The target is a DUF218 domain-containing protein from Stappiaceae, and the sequence shown may be one domain of it.

Target sequence: MQSRKHPQRPADAIVLLGAAVWTGGRPSPTLLRRIEHAAALYHAGAAPIIVGCGGLGNHPPAEAEVMKRELIALGVPQSAIRTEPRSRNTLENAVFSARILRREKLENTLIVSDRYHLPRAVLCFQTLGFSATGSGPGRSVSNTPLNRWLYACLRETVAYPLYLVKLRAIRKRSGI

Starting binder, a 72-residue minibinder: MIILSEKELRKYLKEEFRPILERAGLGEKTLKKVVDIIMKVILLFPEEIRYNLAKFFARMFIDRMEEYLEEQ

Predicted starting complex, target first:
């Protein structure tokens, strides 16, 4: 994924989507790769703010809390980090982080997740009125087996139109 | 507006998916399973949009599989 070319223009915020937290509050390899990717984008000047999204999964603490800890360890100043620690799925990532983004008037967003997930994640943020593009670690970094990639592709393919329906209902109720 | 039968939609999806699955080393059994799963979702929607959904699903699935194959 990562082009050696600079982004066309900086985003207002990087929105980092969560993945599993393992026993002991350790980020899963998937979560760690996403965190490292977001930190690299921040240090490259892609955006001045990182919003870390993700609540409690199978193991405490919330994904967003792990993100903040690890981003600080990677040199991202605490003042540049916002956390959204309640979301449990992609739709909630977008809805709950939107409150932070709107309050701080951050319109242009760069969504960080695994690449196979980006179309659905970006759709959620775009539907809520944000300018959104996606970025994620390359597959050589993620090292995902073919059978798991196939499953992920199927999941994302079938989830996408169902999310279109859900997002239209949310837009109607919120007046967007 | 193009309205295809279930049989025609399955044929369309098989023709779209076969090349990318073959490039990944996956055979007709996997192709059938993928198409069956996607058709179950398509059939939840009004008949009038099913062909457009099938085209969209094909692009989504192929693009995600292409990302896997390009990183080898």
């Amino acid at each position: 994924m990562q082009s050696r070319k600079h982004p066309q223009r900086p985003a207002d915020a990087i929105v980092l989507l969560g993945a599993a937290v393992w026993t002991g509050g350790r980020p899963s390899p998937t979560l760690l790769r996403r965190i490292e990717h977001a930190a690299a984008l921040y240090h490259a000047g892609a955006a001045p703010i990182i919003v870390g999204c993700g609540g409690l999964g199978n193991h405490p603490p919330a994904e967003a809390e792990v993100m903040k800890r690890e981003l600080i360890a990677l040199g991202v100043p605490q003042s540049a980090i916002r956390t959204e620690p309640r979301s449990r799925n992609t739709l909630e990532n977008a809805v709950f982080s939107a409150r932070i983004l709107r309050r701080e008037k951050l319109e242009n967003t760069l969504i960080v997740s695994d690449r196979y997930h980006l179309p659905r994640a970006v759709l959620c943020f775009q539907t809520l009125g944000f300018s959104a593009t996606g970025s994620g670690p390359g597959r050589s970094v993620s090292n995902t087996p073919l059978n798991r990639w196939l499953y992920a592709c199927l999941r994302e393919t079938v989830a996408y139109p169902l999310y279109l329906v859900k997002l239209r209902a949310i837009r109607k109720r919120s007046g967007i | 507006m193009i309205i295809l039968s279930e049989k025609e939609l399955r044929k369309y999806l098989k023709e779209e998916f076969r090349p990318i699955l073959e490039r990944a080393g996956l055979g007709e059994k996997t192709l059938k399973k993928v198409v069956d799963i996607i058709m179950k979702v398509i059939l939840l929607f009004p008949e009038e949009i099913r062909y457009n959904l099938a085209k969209f699903f094909a692009r989504m699935f192929i693009d995600r599989m292409e990302e896997y194959l390009e990183e080898q």

Everything said here about structure or binding comes from computation on modelled interfaces; none of it has been tested at the bench.

The starting binder is our first baseline, and the model finds no settled way for it to sit on the target. The first design makes one swap, F61D, in the binder's helix 3. With no reliable pose, we cannot say what F61 touches. Would F61D likely compromise the hold of the binder on the target?

Result: Yes, the swap is predicted to compromise it, and the baseline stays as it was. D61 has no dependable pose either, so the contacts don't explain the drop. Trading a greasy ring for a negative charge may simply cost the helix a surface it could bury.

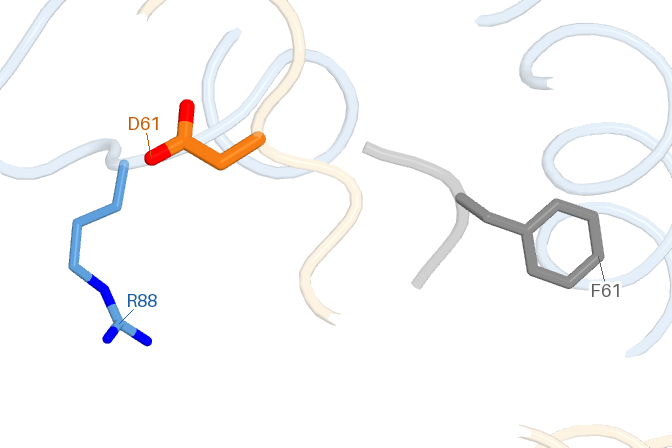
F61D, with the old side chain in gray, the new one in orange and the target's R88 in blue; the old binder is laid onto the new pose. Each close-up shows one of several predicted models, with close polar atoms joined by dashes; the text goes by what most predictions agree on, which may be fewer bonds.

Now take Y68I, further along helix 3, on the same starting baseline. Y68 has no trustworthy contacts to list. Does Y68I improve binding, or is it a liability?

Result: It's a predicted liability, and the baseline is unchanged. I68 finds no settled pose, so the contacts are silent on the cause. Isoleucine does lack tyrosine's aromatic ring and hydroxyl, and that loss may matter.

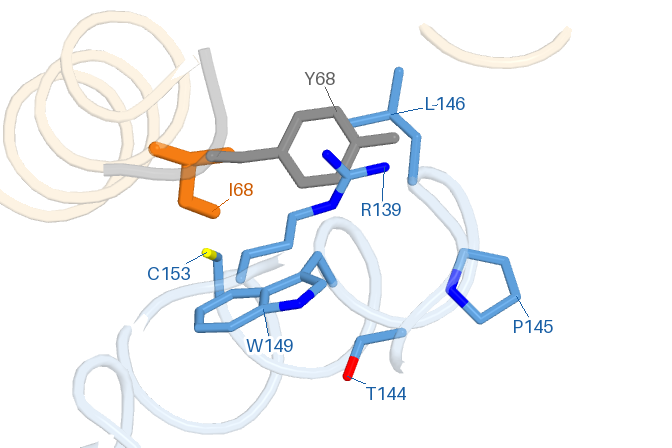
Y68I, drawn with the target's R139, T144, P145, L146, W149 and C153.

The next design makes two swaps in helix 3, M65L and E71Q, again on the starting binder, where neither old residue has a reliable contact. Assess whether the M65L and E71Q variant is likely to gain or lose affinity for the target.

Result: Likely neither; predicted affinity roughly holds, and the baseline is kept. L65 now grazes the target's L146, W149 and C153, while Q71 rests against R139. Both swaps are mild: one greasy side chain for another, and a glutamate for its uncharged near-twin. That may be why so little changes.

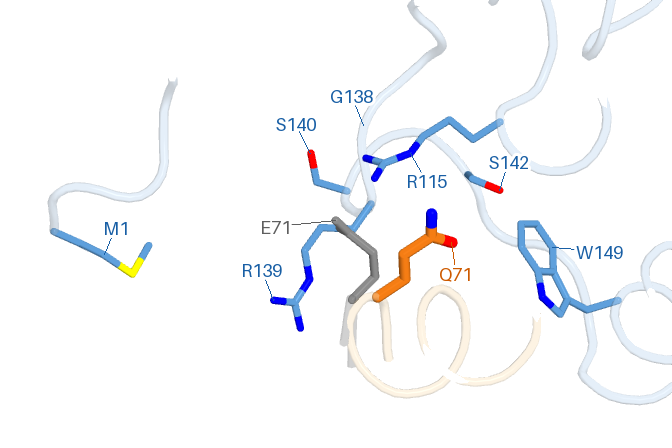
E71Q, drawn with the target's M1, R115, G138, R139, S140, S142 and W149.

Next comes E67V, which removes a negative charge from helix 3. The baseline is still the starting binder, so E67's partners are unknown. Does E67V impair binding of this binder to the target?

Result: Yes, predicted binding is impaired, and the baseline stands. V67 has no confident placement, so no contact accounts for the loss. The missing charge is one possible reason.

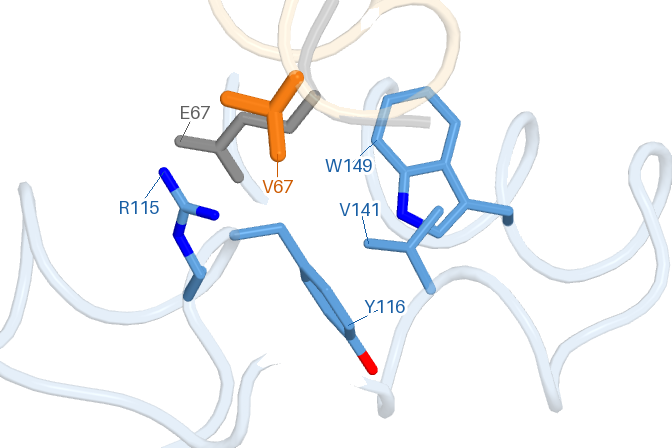
E67V, drawn with the target's R115, Y116, V141 and W149.

Stay with helix 3 and the starting binder, and consider M60F. M60 has no settled contacts, and the swap replaces a flexible greasy chain with an aromatic ring. Determine whether binding rises after M60F.

Result: Yes, it is predicted to rise, and the design carrying F60 becomes the baseline. F60 now lies against the target's P119, E156, T157 and Y160. A flat, greasy ring probably suits a surface that offers a proline and a tyrosine.

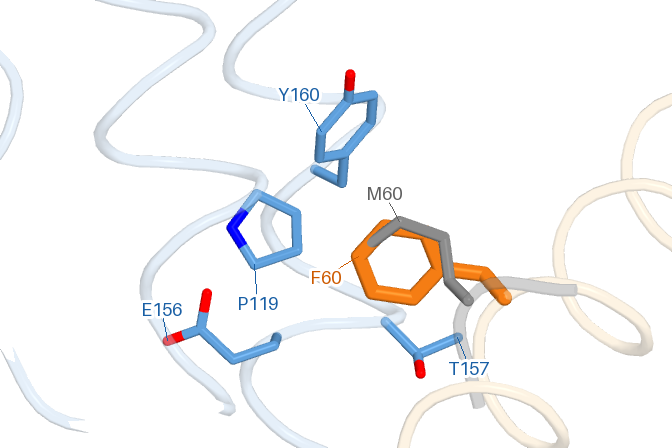
M60F, drawn with the target's P119, E156, T157 and Y160.

In this new baseline F61 has a visible place, against the target's L150, C153 and L154. The next design makes the swap F61W, one aromatic for a larger one. Would F61W likely compromise the hold of the binder on the target?

Result: Unlikely; the hold is predicted to tighten, and W61 joins F60 in the baseline. W61 keeps all three neighbors and adds a hydrogen bond to T157. Elsewhere the binder resettles: L26 gains L150, I37 gains L154 and V41 gains P161, while V34 and I38 let go of L154 and F60 of T157. The larger ring may fill this mostly greasy patch better.

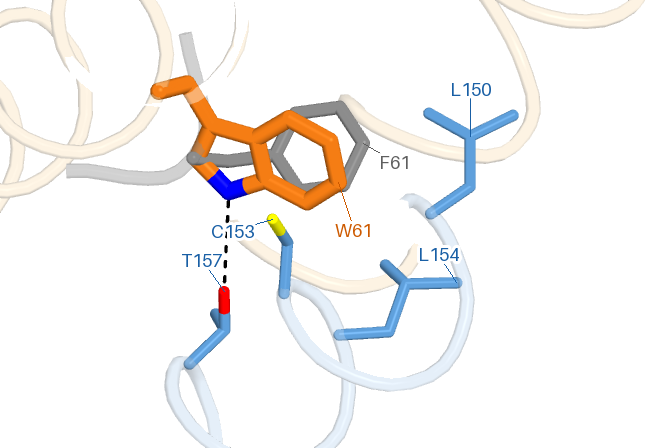
F61W, drawn with the target's L150, C153, L154 and T157.

Two prolines come next, E67P and E71P, both in helix 3. In the baseline E67 lies against the target's R115. E71 forms a salt bridge with R115, touches G138 and R139, and hydrogen-bonds to S140 and to the backbone of R139 and S140. Does the pair E67P and E71P improve binding, or is it a liability?

Result: It's a large predicted liability, and the baseline is unchanged. Neither proline has a dependable pose. The pair removes two negative charges facing R115, and proline tends to disrupt a helix; either effect could contribute, and the design cannot separate the two positions.

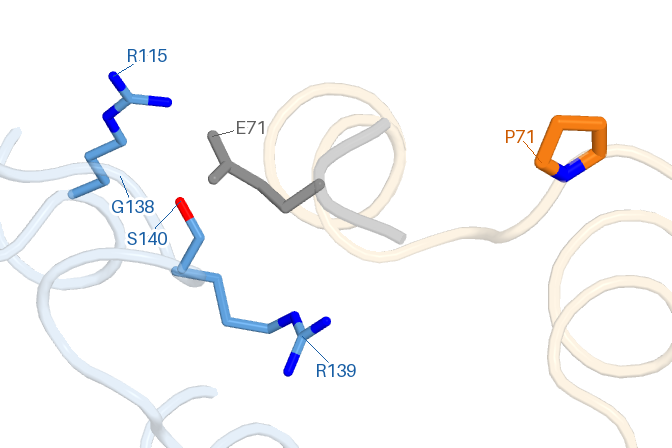
E71P, drawn with the target's R115, G138, R139 and S140, the variant laid onto the earlier design's pose.

Now position 67 alone, with E67R. E67 still sits against the target's R115 in the baseline. Assess whether the E67R variant is likely to gain or lose affinity for the target.

Result: Likely to lose affinity, and by a large predicted margin; E67 stays in the baseline. R67 has no settled pose. Placing a positive charge where a negative one faced R115 probably turns attraction into repulsion.

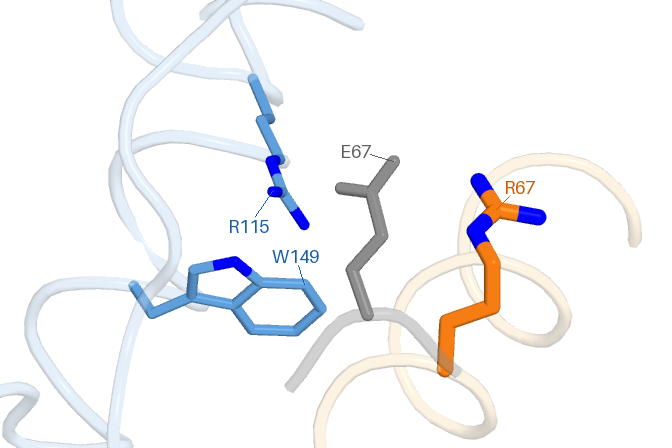
E67R, drawn with the target's R115 and W149.

The next design pairs W61A with Y68M. In the baseline W61 covers the target's L150, C153 and L154 and hydrogen-bonds to T157. Y68 lies against R139, L146 and W149, and its backbone hydrogen-bonds to R139. Does this pair impair binding of this binder to the target?

Result: Yes, predicted binding is badly impaired, and the baseline stands. The model no longer places either residue with confidence. Two aromatic rings vanish at once, a likely cause, but we can't say which one matters more.

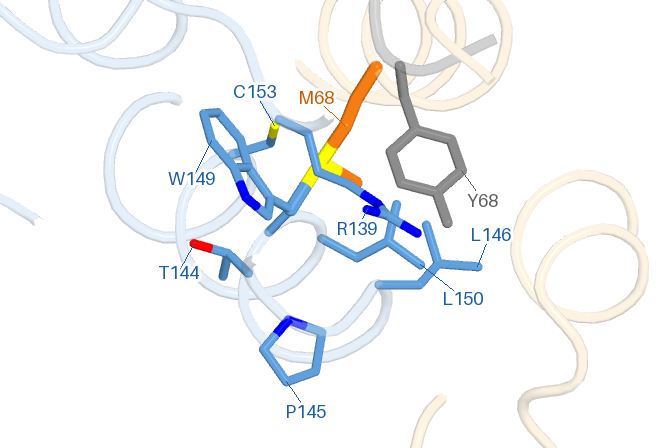
Y68M, drawn with the target's R139, T144, P145, L146, W149, L150 and C153.

Try position 61 by itself, with W61M. The baseline's W61 has the contacts just described: L150, C153 and L154, plus the hydrogen bond to T157. Determine whether binding rises after W61M.

Result: No, it is predicted to fall, and W61 remains. M61 still touches L150, C153 and L154 but loses the hydrogen bond. Nearby, V34 gains L150, I38 gains L154 and F60 gains T157, while L26 gives up L150 and both V41 and F45 give up P161. Greasy contact alone seems not to be enough here; the aromatic ring probably counts.

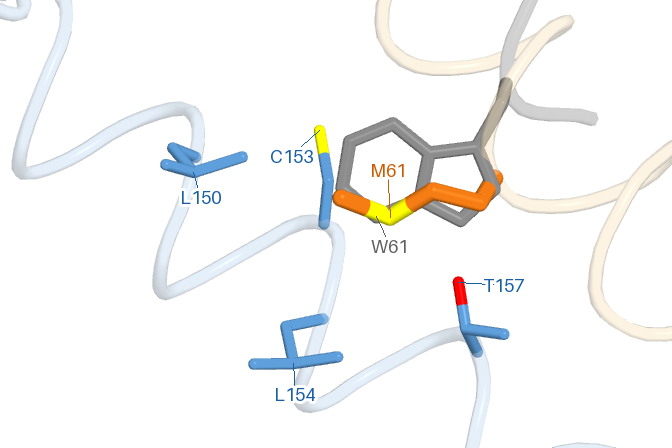
W61M, drawn with the target's L150, C153, L154 and T157.

Another pair follows: E67I and Y68L. In the baseline E67 rests on the target's R115, and Y68 lies against R139, L146 and W149, with its backbone hydrogen-bonded to R139. Would this pair likely compromise the hold of the binder on the target?

Result: Yes, and the predicted loss is large, so the baseline is kept. Neither new residue has a reliable pose. The pair trades a charge and an aromatic ring for plain greasy chains, which probably serve R115 and its surroundings poorly, though the blame can't be divided.

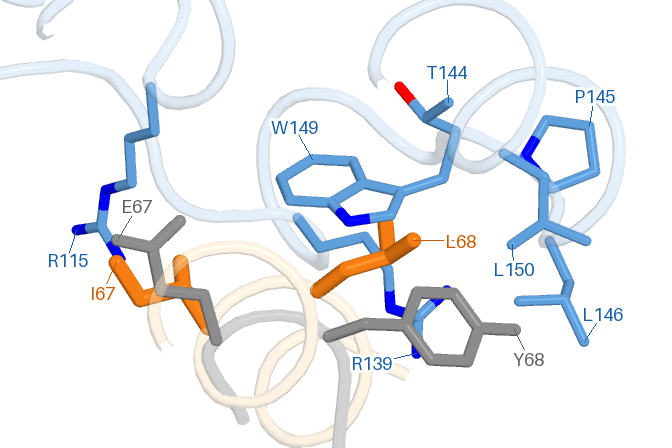
Y68L and E67I, drawn with the target's R115, R139, T144, P145, L146, W149 and L150, the variant laid onto the earlier design's pose.

Back to position 61, with W61H. Histidine is also aromatic, but smaller and more polar than the tryptophan that covers the target's L150, C153 and L154 and hydrogen-bonds to T157. Does W61H improve binding, or is it a liability?

Result: It's a large predicted liability, and W61 stays. H61 has no confident pose. A small polar ring is probably a poor match for a patch built largely of leucines.

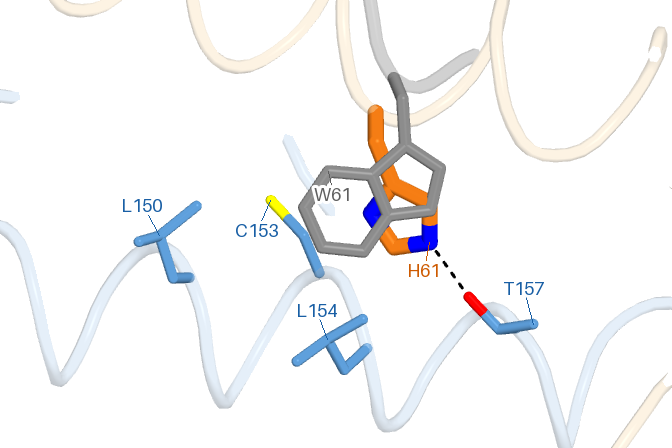
W61H, drawn with the target's L150, C153, L154 and T157.

Leave helix 3 for a loop of the binder, where F45 touches the target's P161. The swap is F45D. Assess whether the F45D variant is likely to gain or lose affinity for the target.

Result: Likely to lose affinity, by the model's estimate, and F45 is retained. D45 keeps no lasting contact with the target. A small charged side chain probably has little to offer a proline that a greasy ring was covering.

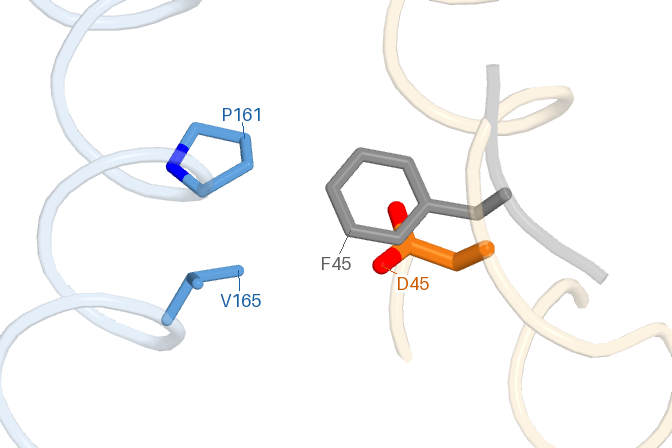
F45D, drawn with the target's P161 and V165.

The next design makes two swaps, F60H and E67Y. In the baseline F60 lies against the target's P119, C153 and E156, and E67 against R115. Does this pair impair binding of this binder to the target?

Result: Yes, predicted binding is severely impaired, and the baseline is unchanged. Both new residues lack a settled pose. Histidine is less greasy than phenylalanine, and tyrosine lacks glutamate's charge; either could hurt, and the pair doesn't tell us which does.

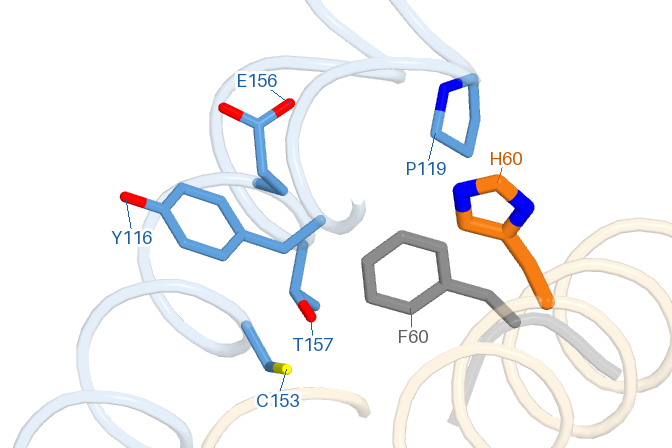
F60H, drawn with the target's Y116, P119, C153, E156 and T157, the variant laid onto the earlier design's pose.

Consider R64V. The baseline's R64 reaches the target's Y116 and C153, and its backbone hydrogen-bonds to W149. Determine whether binding rises after R64V.

Result: No, it is predicted to fall a long way, and R64 stays. V64 has no dependable pose. Valine is much shorter and carries no charge, so it probably can't replace arginine's reach across this surface.

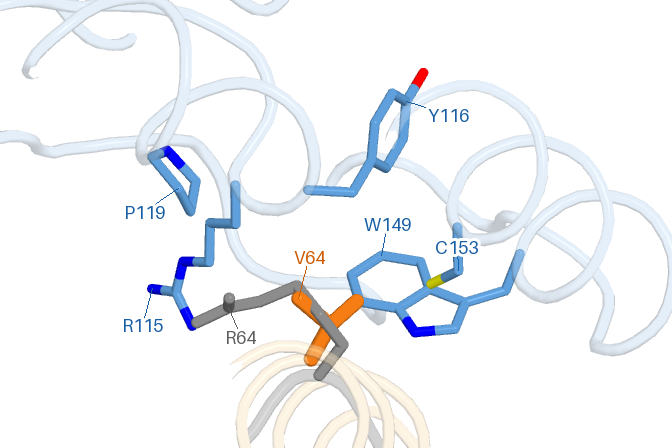
R64V, drawn with the target's R115, Y116, P119, W149 and C153, the variant laid onto the earlier design's pose.

Now F57M, earlier in helix 3. F57 lies against the target's T157 and P161, and the swap gives up a ring for a flexible chain. Would F57M likely compromise the hold of the binder on the target?

Result: Unlikely; the hold is predicted to tighten, and M57 enters the baseline beside F60 and W61. M57 keeps T157 and P161 and adds V158. Around it, A24 gains L146, and V34 and I38 gain L154, while L26 loses L150, V41 loses P161 and F60 loses C153. A flexible greasy chain may simply fit this spot better than a rigid ring.

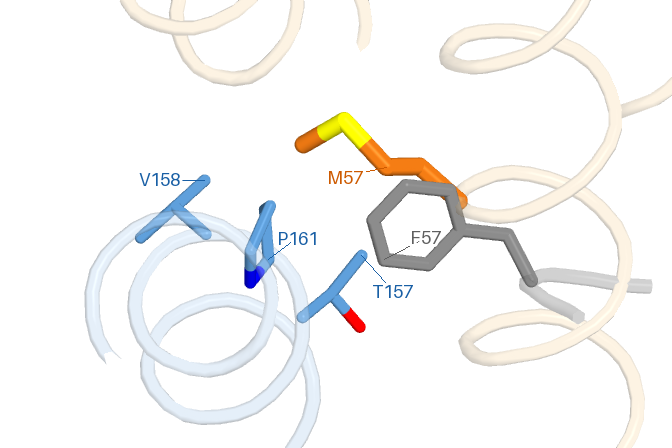
F57M, drawn with the target's T157, V158 and P161.

On this baseline, the next design combines W61F and E71Y. W61 touches the target's L150, C153, L154 and T157, and its side chain hydrogen-bonds to the backbone of L150. E71 forms a salt bridge with R115 and touches V141. Does this pair improve binding, or is it a liability?

Result: It improves predicted binding, and both swaps enter the baseline. F61 keeps all four neighbors without the hydrogen bond, and Y71 trades the salt bridge for contact with G138. I38 also gains T157, R64 gains Y116 and M65 gains C153. The greasy ring at 61 is preserved, which may be why losing the hydrogen bond is tolerated, but the gain belongs to the pair.

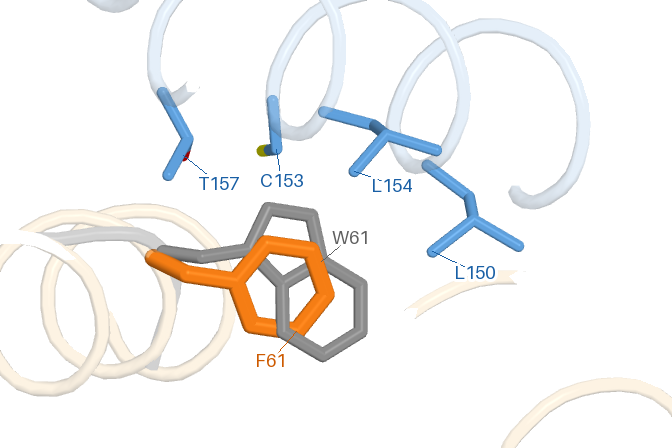
W61F, drawn with the target's L150, C153, L154 and T157.

Finally for position 60, consider F60M, which restores the starting residue in a much-changed binder. F60 lies against the target's P119, E156, T157 and Y160. Assess whether the F60M variant is likely to gain or lose affinity for the target.

Result: Likely to lose affinity, by prediction, so F60 stays. M60 keeps only Y160, and neighboring F61 loses T157. The aromatic ring probably covers this surface more fully than methionine does.

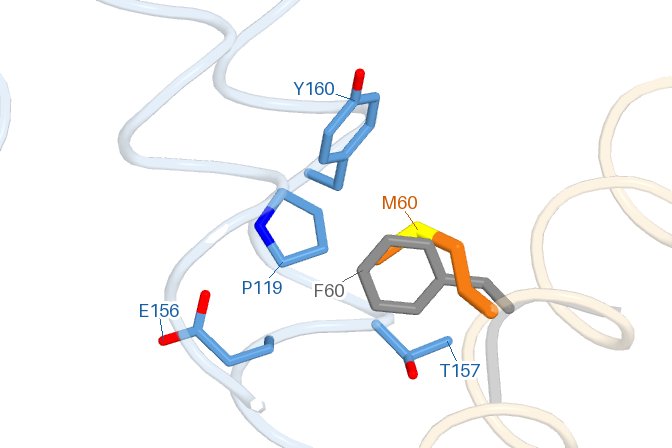
F60M, drawn with the target's P119, E156, T157 and Y160.

The trials end here, and the best design is the baseline with M57, F60, F61 and Y71. It differs from the start by F57M, M60F and E71Y, since position 61 has returned to phenylalanine. It is predicted to be far better than the start, and its modelled pose is now a confident one.

Final binder: MIILSEKELRKYLKEEFRPILERAGLGEKTLKKVVDIIMKVILLFPEEIRYNLAKFMARFFIDRMEEYLEYQ

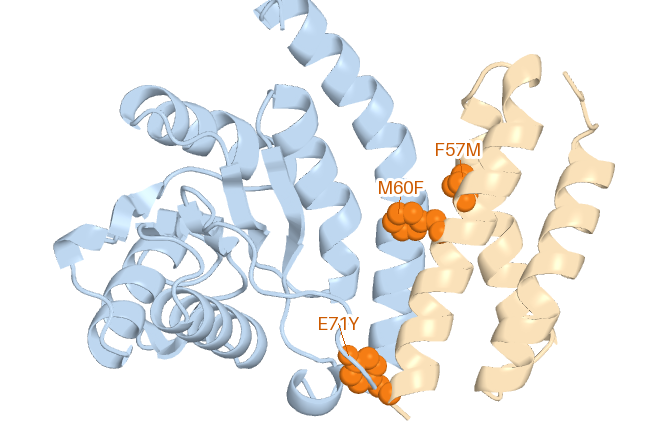
The whole final complex, with the target in pale blue, the binder in pale orange and the side chains that differ from the start as orange spheres.

So what does this target want from a binder? The predictions favor a helix that lays greasy side chains along the target's L150, C153, L154, T157 and P161, with charged and polar groups at its edge.

Position 60 wants phenylalanine: it is favored over methionine both when it arrives and when it is taken away. Position 61 wants a large, greasy aromatic. Tryptophan and phenylalanine both serve, while methionine, histidine and aspartate all fare worse, as does alanine in a pair. Position 57 prefers methionine to phenylalanine, so a ring is not the answer everywhere. In the loop, F45 should stay greasy; aspartate there is disfavored.

At the edge, position 67 wants glutamate, which in the final model forms a salt bridge with the target's R115. Every replacement tried is disfavored, though only valine and arginine were tested alone. Keep R64, since valine costs a great deal. Keep Y68 too, which in the final model touches L146 and W149 and hydrogen-bonds to the backbone of T144 and L146; isoleucine alone is worse, and methionine and leucine fail only in pairs. Position 71 is more open: tyrosine arrives in a winning pair, glutamine in a neutral one, and proline in a very poor one.

The final model also has V34, I37, I38, V41, L53 and F56 touching the target, but no swap tests them, so their importance remains a guess. What the predictions warn against most clearly is a positive charge facing R115, and small or polar side chains where the target offers a greasy surface.